The target is a BrnT family toxin from Hyphomicrobiales, possibly a single domain of the protein.

Target sequence: MGQNATCSWHDEKREIVFRSRGIDFADLEAFFCDSQAIVRLDDRRDYGEQRFNMLAREFGVVLNITFTPRAGRYHLISARIANRKEREIYAEAKR

The site is built mainly from strands, which carry I38, V39, R40, L41, F52, N53, L55, N64, F67, P69 and Y74. Loops contribute S35, Q36, A37 and Q50, and a helical stretch adds E86, I89, A93 and K94.

The binder is a 123-residue nanobody with this starting sequence: QVQLVESGGGLVQAGGSLRLSCAASGRSISEYVMAWFRQAPGKEREFVAAVFVSSYTEYADSVKGRFTISRDNAKNTVFLQMNSLKPEDTAVYYCAALSSGGWVNLRRGYDYWGQGTQVTVSS

Co-folded model of the target and the binder:
């Protein structure tokens, strides 16, 4: 179990996502500072905890970050580059 | 439709405490992200605190450690416990509700708003 001040994660998942997508969970806390970030409840997998998708921008890129709140941190489940539709939704929400 | 009514505002001395309530009707708040905003004279409305459906909370930096948002789904009510109040906390406080079914900005863009309750903090 890894963590920083803002986020937590399973180290095995951090490694998988980094190897497959070049996204390191340890670098994602800045995305939670995006005042234009938008979130949606992700209820496709309900195992007794709520999951959220967040579209947030930092470092010139919009990510879709999947997380669940735990113990005062955002527990990171997955992260990927936002697709075209998501980038359009993010841009329209800024208005 | 959900209707939101704030109460519990008033005059309080600096360093004091106040507890705001937001009674909801029409729909259960268990389906909504609930939030408090405030607006001081001559300023824009600003985010104060939110509580997710999962009970996770977010706070503006200016109130962290002093304010606590909570929800009581059985009473269909959201609370804001405000401690260590300062004159700069003087504002009209608004309760807001946000449907969890779409993409939403937690700091703005809420679907439903109350009419507000005045909080005045004297030195």
């Amino acid at each position: 179990m890894g963590q920083n001040a803002t986020c937590s994660w399973h180290d095995e998942k951090r490694e998988i996502v980094f190897r497959s997508r070049g996204i390191d969970f340890a670098d994602l806390e800045a995305f939670f500072c995006d005042s234009q970030a938008i979130v949606r409840l992700d209820d496709r997998r309900d195992y007794g905890e709520q999951r959220f998708n967040m579209l947030a921008r930092e470092f010139g890129v919009v990510l879709n970050i999947t997380f669940t709140p735990r113990a005062g941190r955002y527990h990171l489940i997955s992260a990927r580059i936002a697709n075209r539709k998501e980038r359009e939704i993010y841009a329209e929400a800024k208005r | 439709q959900v209707q939101l009514v704030e109460s519990g505002g008033g005059l309080v001395q600096a360093g004091g405490s106040l507890r705001l309530s937001c009674a909801a009707s029409g729909r259960s708040i268990s389906e909504y992200v609930m939030a408090w905003f405030r607006q001081a004279p001559g300023k824009e409305r600003e985010f104060v605190a939110a509580v997710f459906v999962s009970s996770y909370t977010e706070y503006a930096d200016s109130v962290k450690g002093r304010f606590t948002i909570s929800r009581d789904n059985a009473k269909n009510t959201v609370f804001l416990q405000m401690n260590s109040l300062k004159p700069e906390d003087t504002a009209v406080y608004y309760c807001a509700a946000l449907s969890s079914g779409g993409w939403v900005n937690l700091r703005r863009g809420y679907d439903y708003w109350g009419q507000g309750t005045q909080v005045t903090v004297s030195s």

Numbering is sequential along each chain and follows no antibody scheme. All structures and binding outcomes here are computational estimates, and none has been measured. Each step alters the incumbent, the best design so far.

## Step 1: R107S

What happens when binder R107, in the CDR3 loop, becomes a small, neutral serine?

Result: R107S comes out behind in the prediction. Neither this variant nor the starting design is placed reliably on the target, so contacts cannot explain the difference.

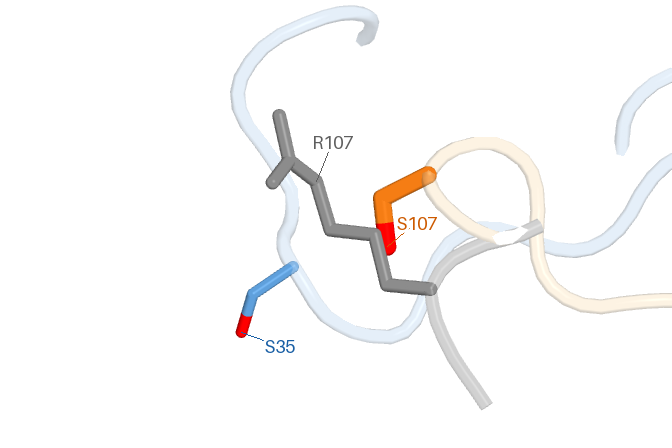
R107S near target S35, with the old side chain gray, the new one orange and the target blue. Throughout, dashed lines are the polar contacts of just the one model drawn; the description keeps to bonds found in a majority of the models.

## Step 2: W103Y

Does tyrosine serve better than tryptophan at binder position 103 in CDR3?

Result: W103Y is inferior by the score. The binding geometry remains uncertain and offers no explanation.

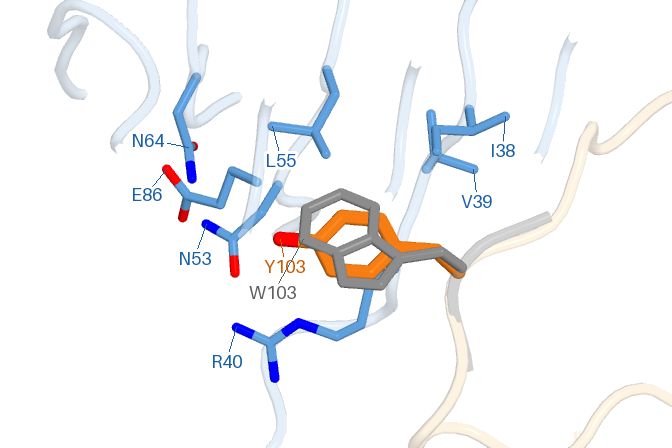
W103Y among target I38, V39, R40, N53 and L55.

## Step 3: F52K+E58Q+N105R

What if the binder's CDR2 and CDR3 become more positively charged?

Result: By the model, F52K+E58Q+N105R is less likely to bind. There is still no dependable placement, and no single change can be blamed.

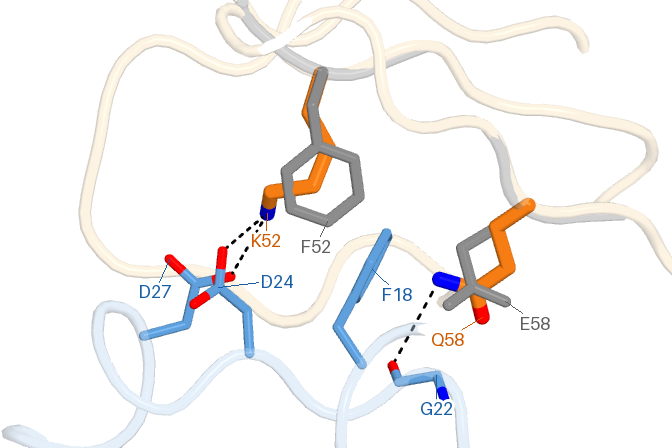
F52K and E58Q near target F18, G22, D24 and D27, with the old binder laid onto the new pose.

## Step 4: V53T+S55H+W103Y

How does the binder's tyrosine at 103 fare alongside two CDR2 changes?

Result: V53T+S55H+W103Y comes out ahead in the prediction and becomes the incumbent. A defined interface appears, where binder Y103 rests against target I38, V39, R40, N53, L55 and I89 and hydrogen-bonds to R40. An aromatic ring with a polar tip plausibly suits this partly hydrophobic patch. Yet W103Y alone lost ground, and binder T53 and H55 make no consistent contact, so the credit belongs to the combination.

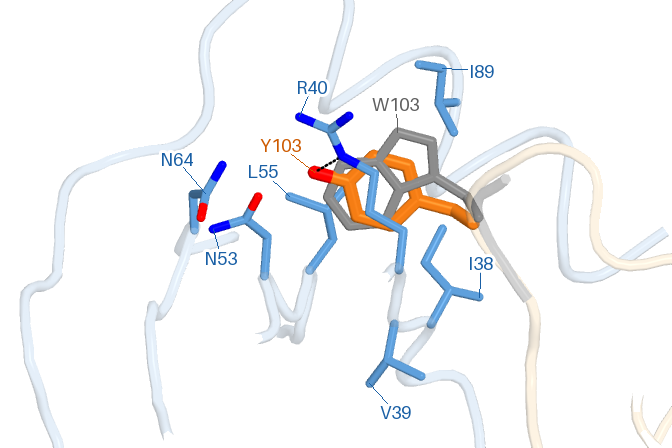
W103Y against target I38, V39, R40, N53, L55 and I89.

## Step 5: N105S

Can serine stand in for binder N105 in CDR3?

Result: N105S falls far behind in the prediction. The asparagine hydrogen-bonds to the backbone of target S35 and A37, whereas the variant has no reliable placement. Serine may be too short to reach that loop.

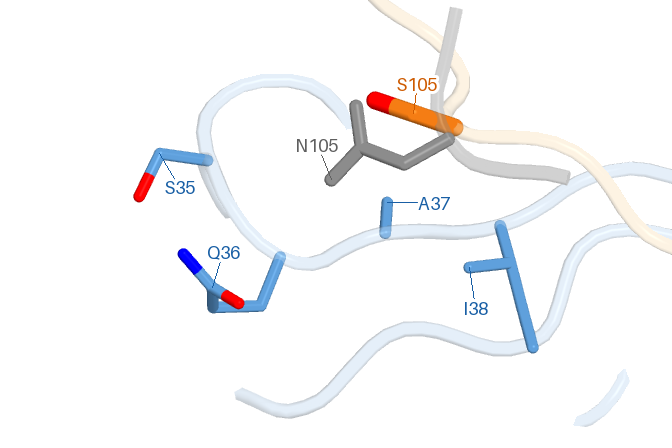
N105S beside target S35, Q36, A37 and I38.

## Step 6: Y103I

What if binder Y103 becomes a branched, hydrophobic isoleucine?

Result: Y103I is far inferior by the score. The model no longer settles on a complex, suggesting that hydrophobicity alone cannot replace the broad ring lying against target I38, L55 and I89.

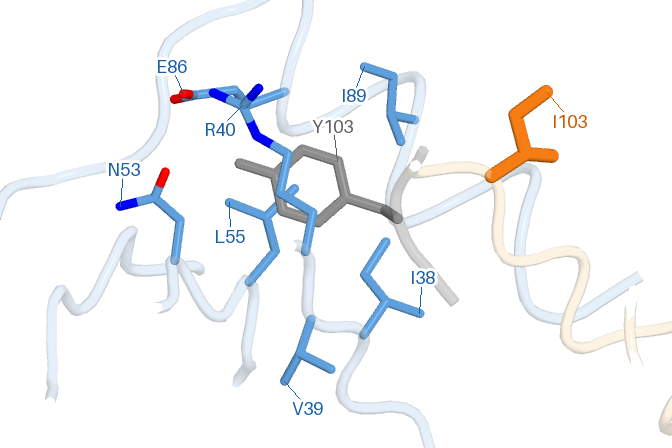
Y103I laid onto the earlier pose, near target I38, R40, L55 and I89.

## Step 7: E58D

Does shortening binder E58 in CDR2 matter if its charge is kept?

Result: The model rates E58D far less likely to bind. Glutamate hydrogen-bonds to target Y74, and with aspartate the whole arrangement becomes uncertain. That bond probably depends on the extra methylene's reach.

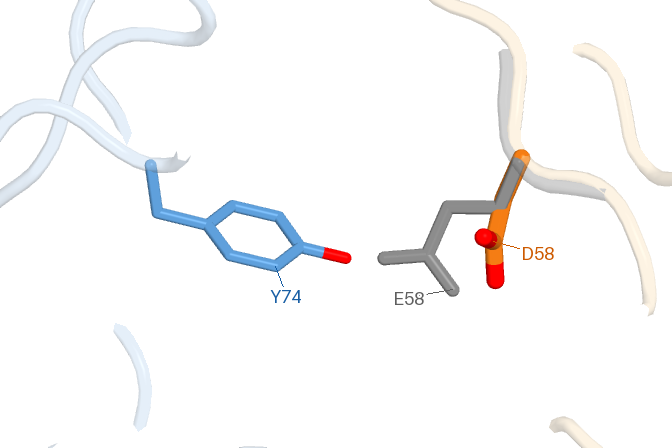
E58D laid onto the earlier pose, beside target Y74.

## Step 8: T53S+Y56F+Y103W

How do three conservative binder changes, including a return to tryptophan, work together?

Result: T53S+Y56F+Y103W comes out behind in the prediction. The binder shifts: W103 covers the same patch plus target M54, but lacks the hydrogen bond to R40. Binder Y56 lay against target F52, F67 and P69, while F56 meets P69, G72, R73 and Y74. Target Q50 trades its bond with binder S54 for backbone bonds involving binder S53 and E31. New contacts evidently need not improve a design, though no one change is isolated here.

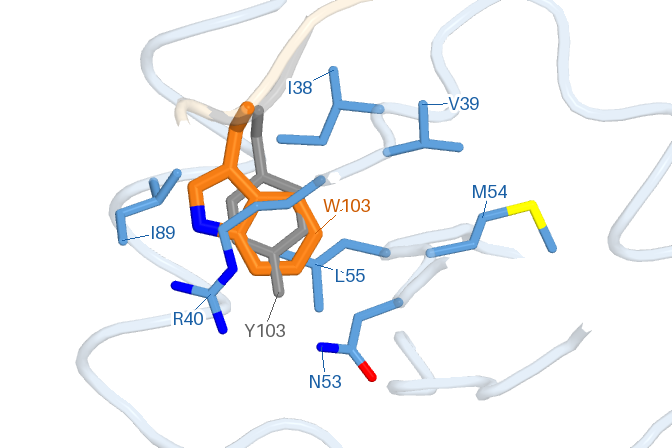
Y103W against target I38, R40, M54, L55 and I89.

## Step 9: Y103D

How does an aspartate at binder position 103 fare near the positive target R40?

Result: By the score, Y103D is far inferior. The tyrosine's packing and hydrogen bond give way to an unresolved complex. A short, charged group probably fits poorly beside target I38, L55 and I89, despite the nearby arginine.

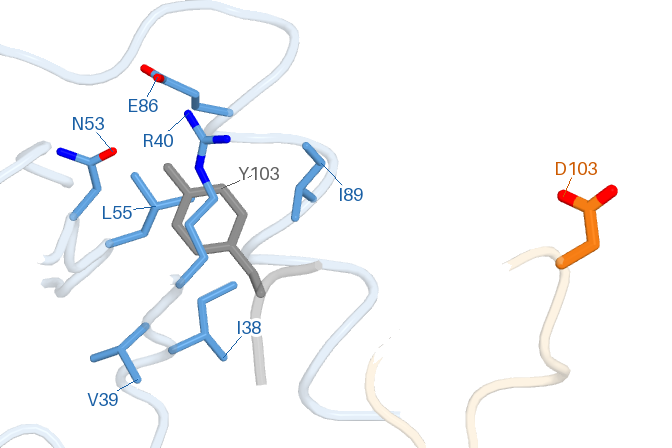
Y103D laid onto the earlier pose, near target I38, R40, L55 and I89.

## Step 10: S54N

What does an amide do in place of the hydroxyl of binder S54 in CDR2?

Result: S54N comes out about level in the prediction and is not kept. Asparagine still touches target Q50 but loses serine's hydrogen bond to it, so that particular bond appears dispensable.

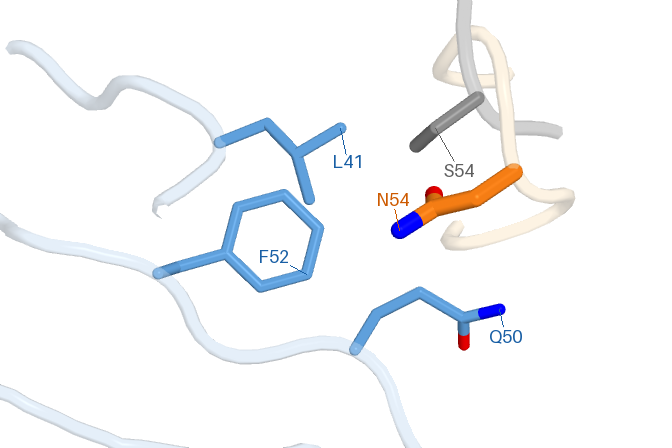
S54N near target L41, Q50 and F52.

## Step 11: L98I

Does moving the side-chain branch of binder L98 in CDR3 make a difference?

Result: L98I is superior by the score and joins the incumbent. Neither residue touches the target consistently, so contacts do not explain the gain. An effect on the shape of CDR3 is one possibility.

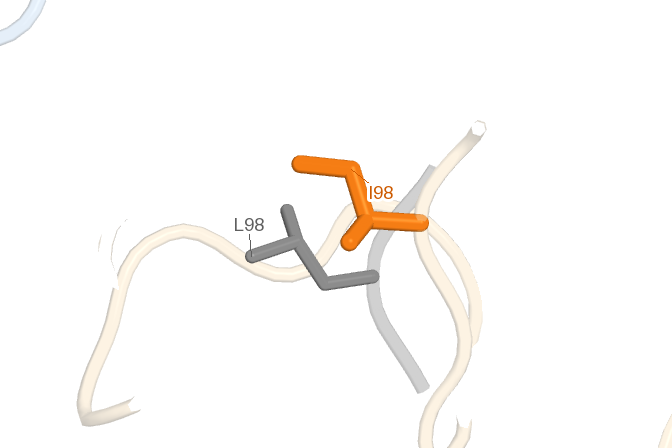
L98I, with no target residue close enough to draw.

## Step 12: F52L+Y103H+R108A

What follows when three binder side chains across CDR2 and CDR3 shrink?

Result: F52L+Y103H+R108A lands far behind in the prediction. In the incumbent, binder F52 lies against target V39, L41 and F52, binder Y103 covers its usual patch, and binder R108 bonds to the backbone of target R95. The variant cannot be placed with confidence, and any of the changes could contribute.

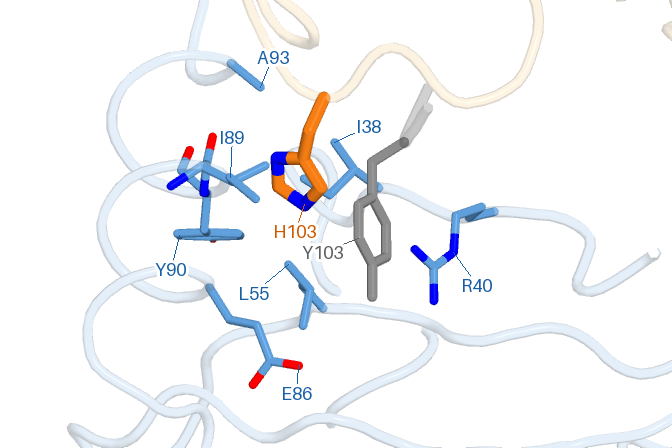
Y103H laid onto the earlier pose, near target I38, R40, L55 and I89.

## Step 13: H55S

What if binder H55 in CDR2 returns to its original serine?

Result: H55S is far more likely to bind, by the model, and becomes the incumbent. Histidine had no lasting contact, whereas serine hydrogen-bonds to target Q50. Binder T53 now also touches and bonds to Q50, while binder S54 loses its backbone bond there and binder F52 reaches target R40. The smaller residue may let CDR2 settle around Q50. A successful combination like step 4 can thus carry a change worth undoing.

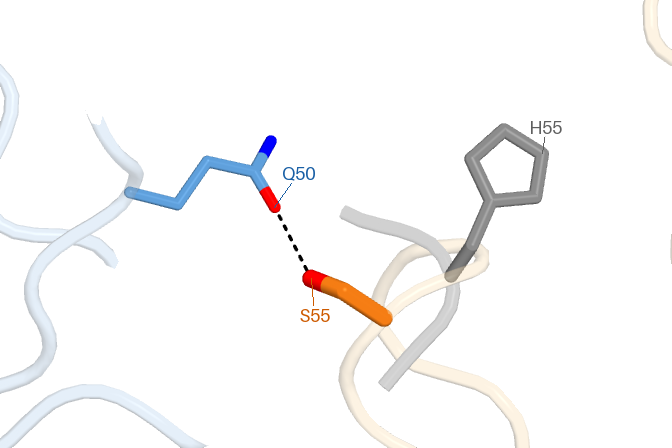
H55S beside target Q50, with the old binder laid onto the new pose.

## Step 14: S28T

Does an added methyl group on binder S28 in CDR1 register?

Result: S28T is inferior by the score. Neither residue keeps contact with the target, but binder T53 loses its packing and hydrogen bond with target Q50, which bonds to binder S54 instead. This indirect rearrangement may account for the decline.

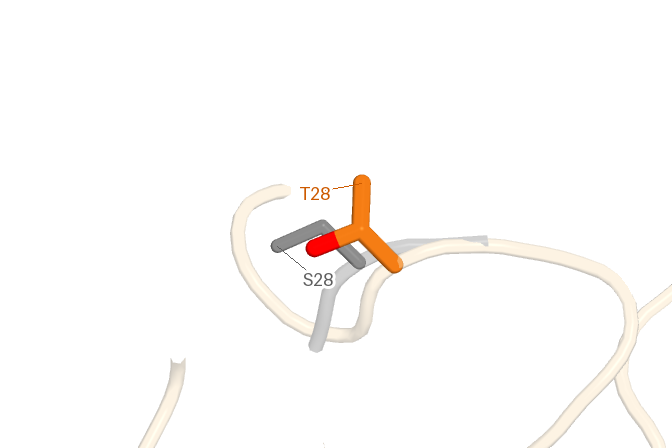
S28T, with no target residue near enough to show.

## Step 15: Y56M+Y103D+L106F

What if the binder gives up rings at 56 and 103 and gains one at 106?

Result: The prediction puts Y56M+Y103D+L106F far behind. Binder Y56 had rested against target F52, F67, P69 and Y74, and binder L106 against target V39, but no dependable interface remains. Y103D was already very costly alone, so the other changes cannot be judged.

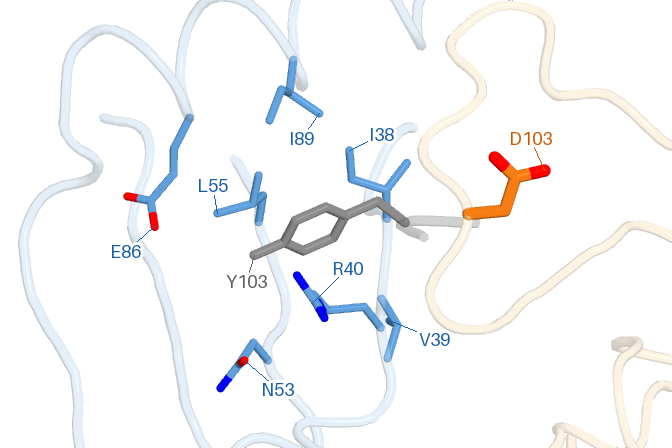
Y103D laid onto the earlier pose, among target I38, V39, R40, L55 and I89.

## Step 16: F52T+G102E+Y103N

How does the binder respond to polar side chains at 52, 102 and 103?

Result: F52T+G102E+Y103N is far less likely to bind, by the model, and its placement is unresolved. The rings of binder F52 and Y103 both met target V39 and R40, which binder G102 only grazed. Lost aromatic packing or crowding by glutamate could be responsible.

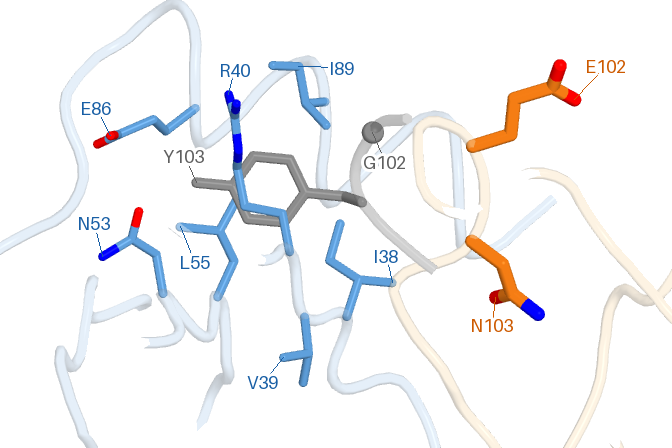
Y103N and G102E laid onto the earlier pose, near target I38, V39, R40 and L55.

## The final design

The best design is the incumbent from step 13, which differs from the start by V53T+L98I+W103Y and comes out far ahead of it in the prediction, with a confidently modelled interface.

Final sequence: QVQLVESGGGLVQAGGSLRLSCAASGRSISEYVMAWFRQAPGKEREFVAAVFTSSYTEYADSVKGRFTISRDNAKNTVFLQMNSLKPEDTAVYYCAAISSGGYVNLRRGYDYWGQGTQVTVSS

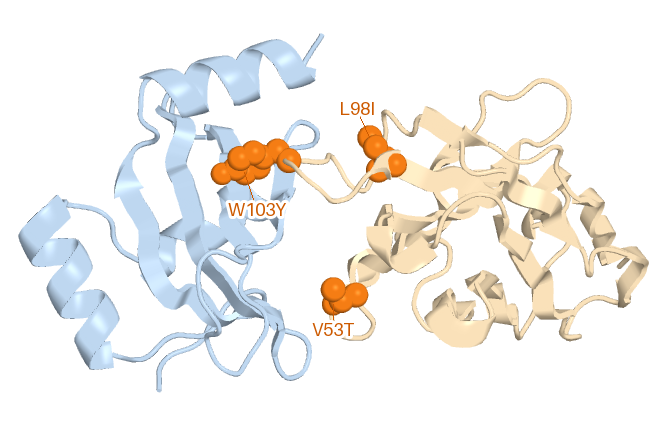
The final complex, with the target pale blue, the binder pale orange and side chains that differ from the start as orange spheres.

Against this target, the predictions favor aromatic side chains lying across the strands. Binder Y103 covers the patch around target I38, L55 and I89, binder F52 meets target V39, R40, L41 and F52, and binder Y56 meets target F52, F67, P69 and Y74. Of these binder positions, only 103 was changed on its own. At target V39, binder V104 adds a backbone-to-backbone hydrogen bond and L106 adds hydrophobic packing.

Around this core, the predictions favor polar side chains of suitable length. On the binder, that means small hydroxyl residues at 53 and 55 for target Q50, asparagine at 105 for the backbone of target S35, and glutamate over aspartate at 58. Binder R108 bonds to target Q36, and away from direct contact, binder I98 and S28 are preferred.

The changes to avoid, by the model, are isoleucine or aspartate at binder position 103, shorter side chains at 58 or 105, and histidine at 55.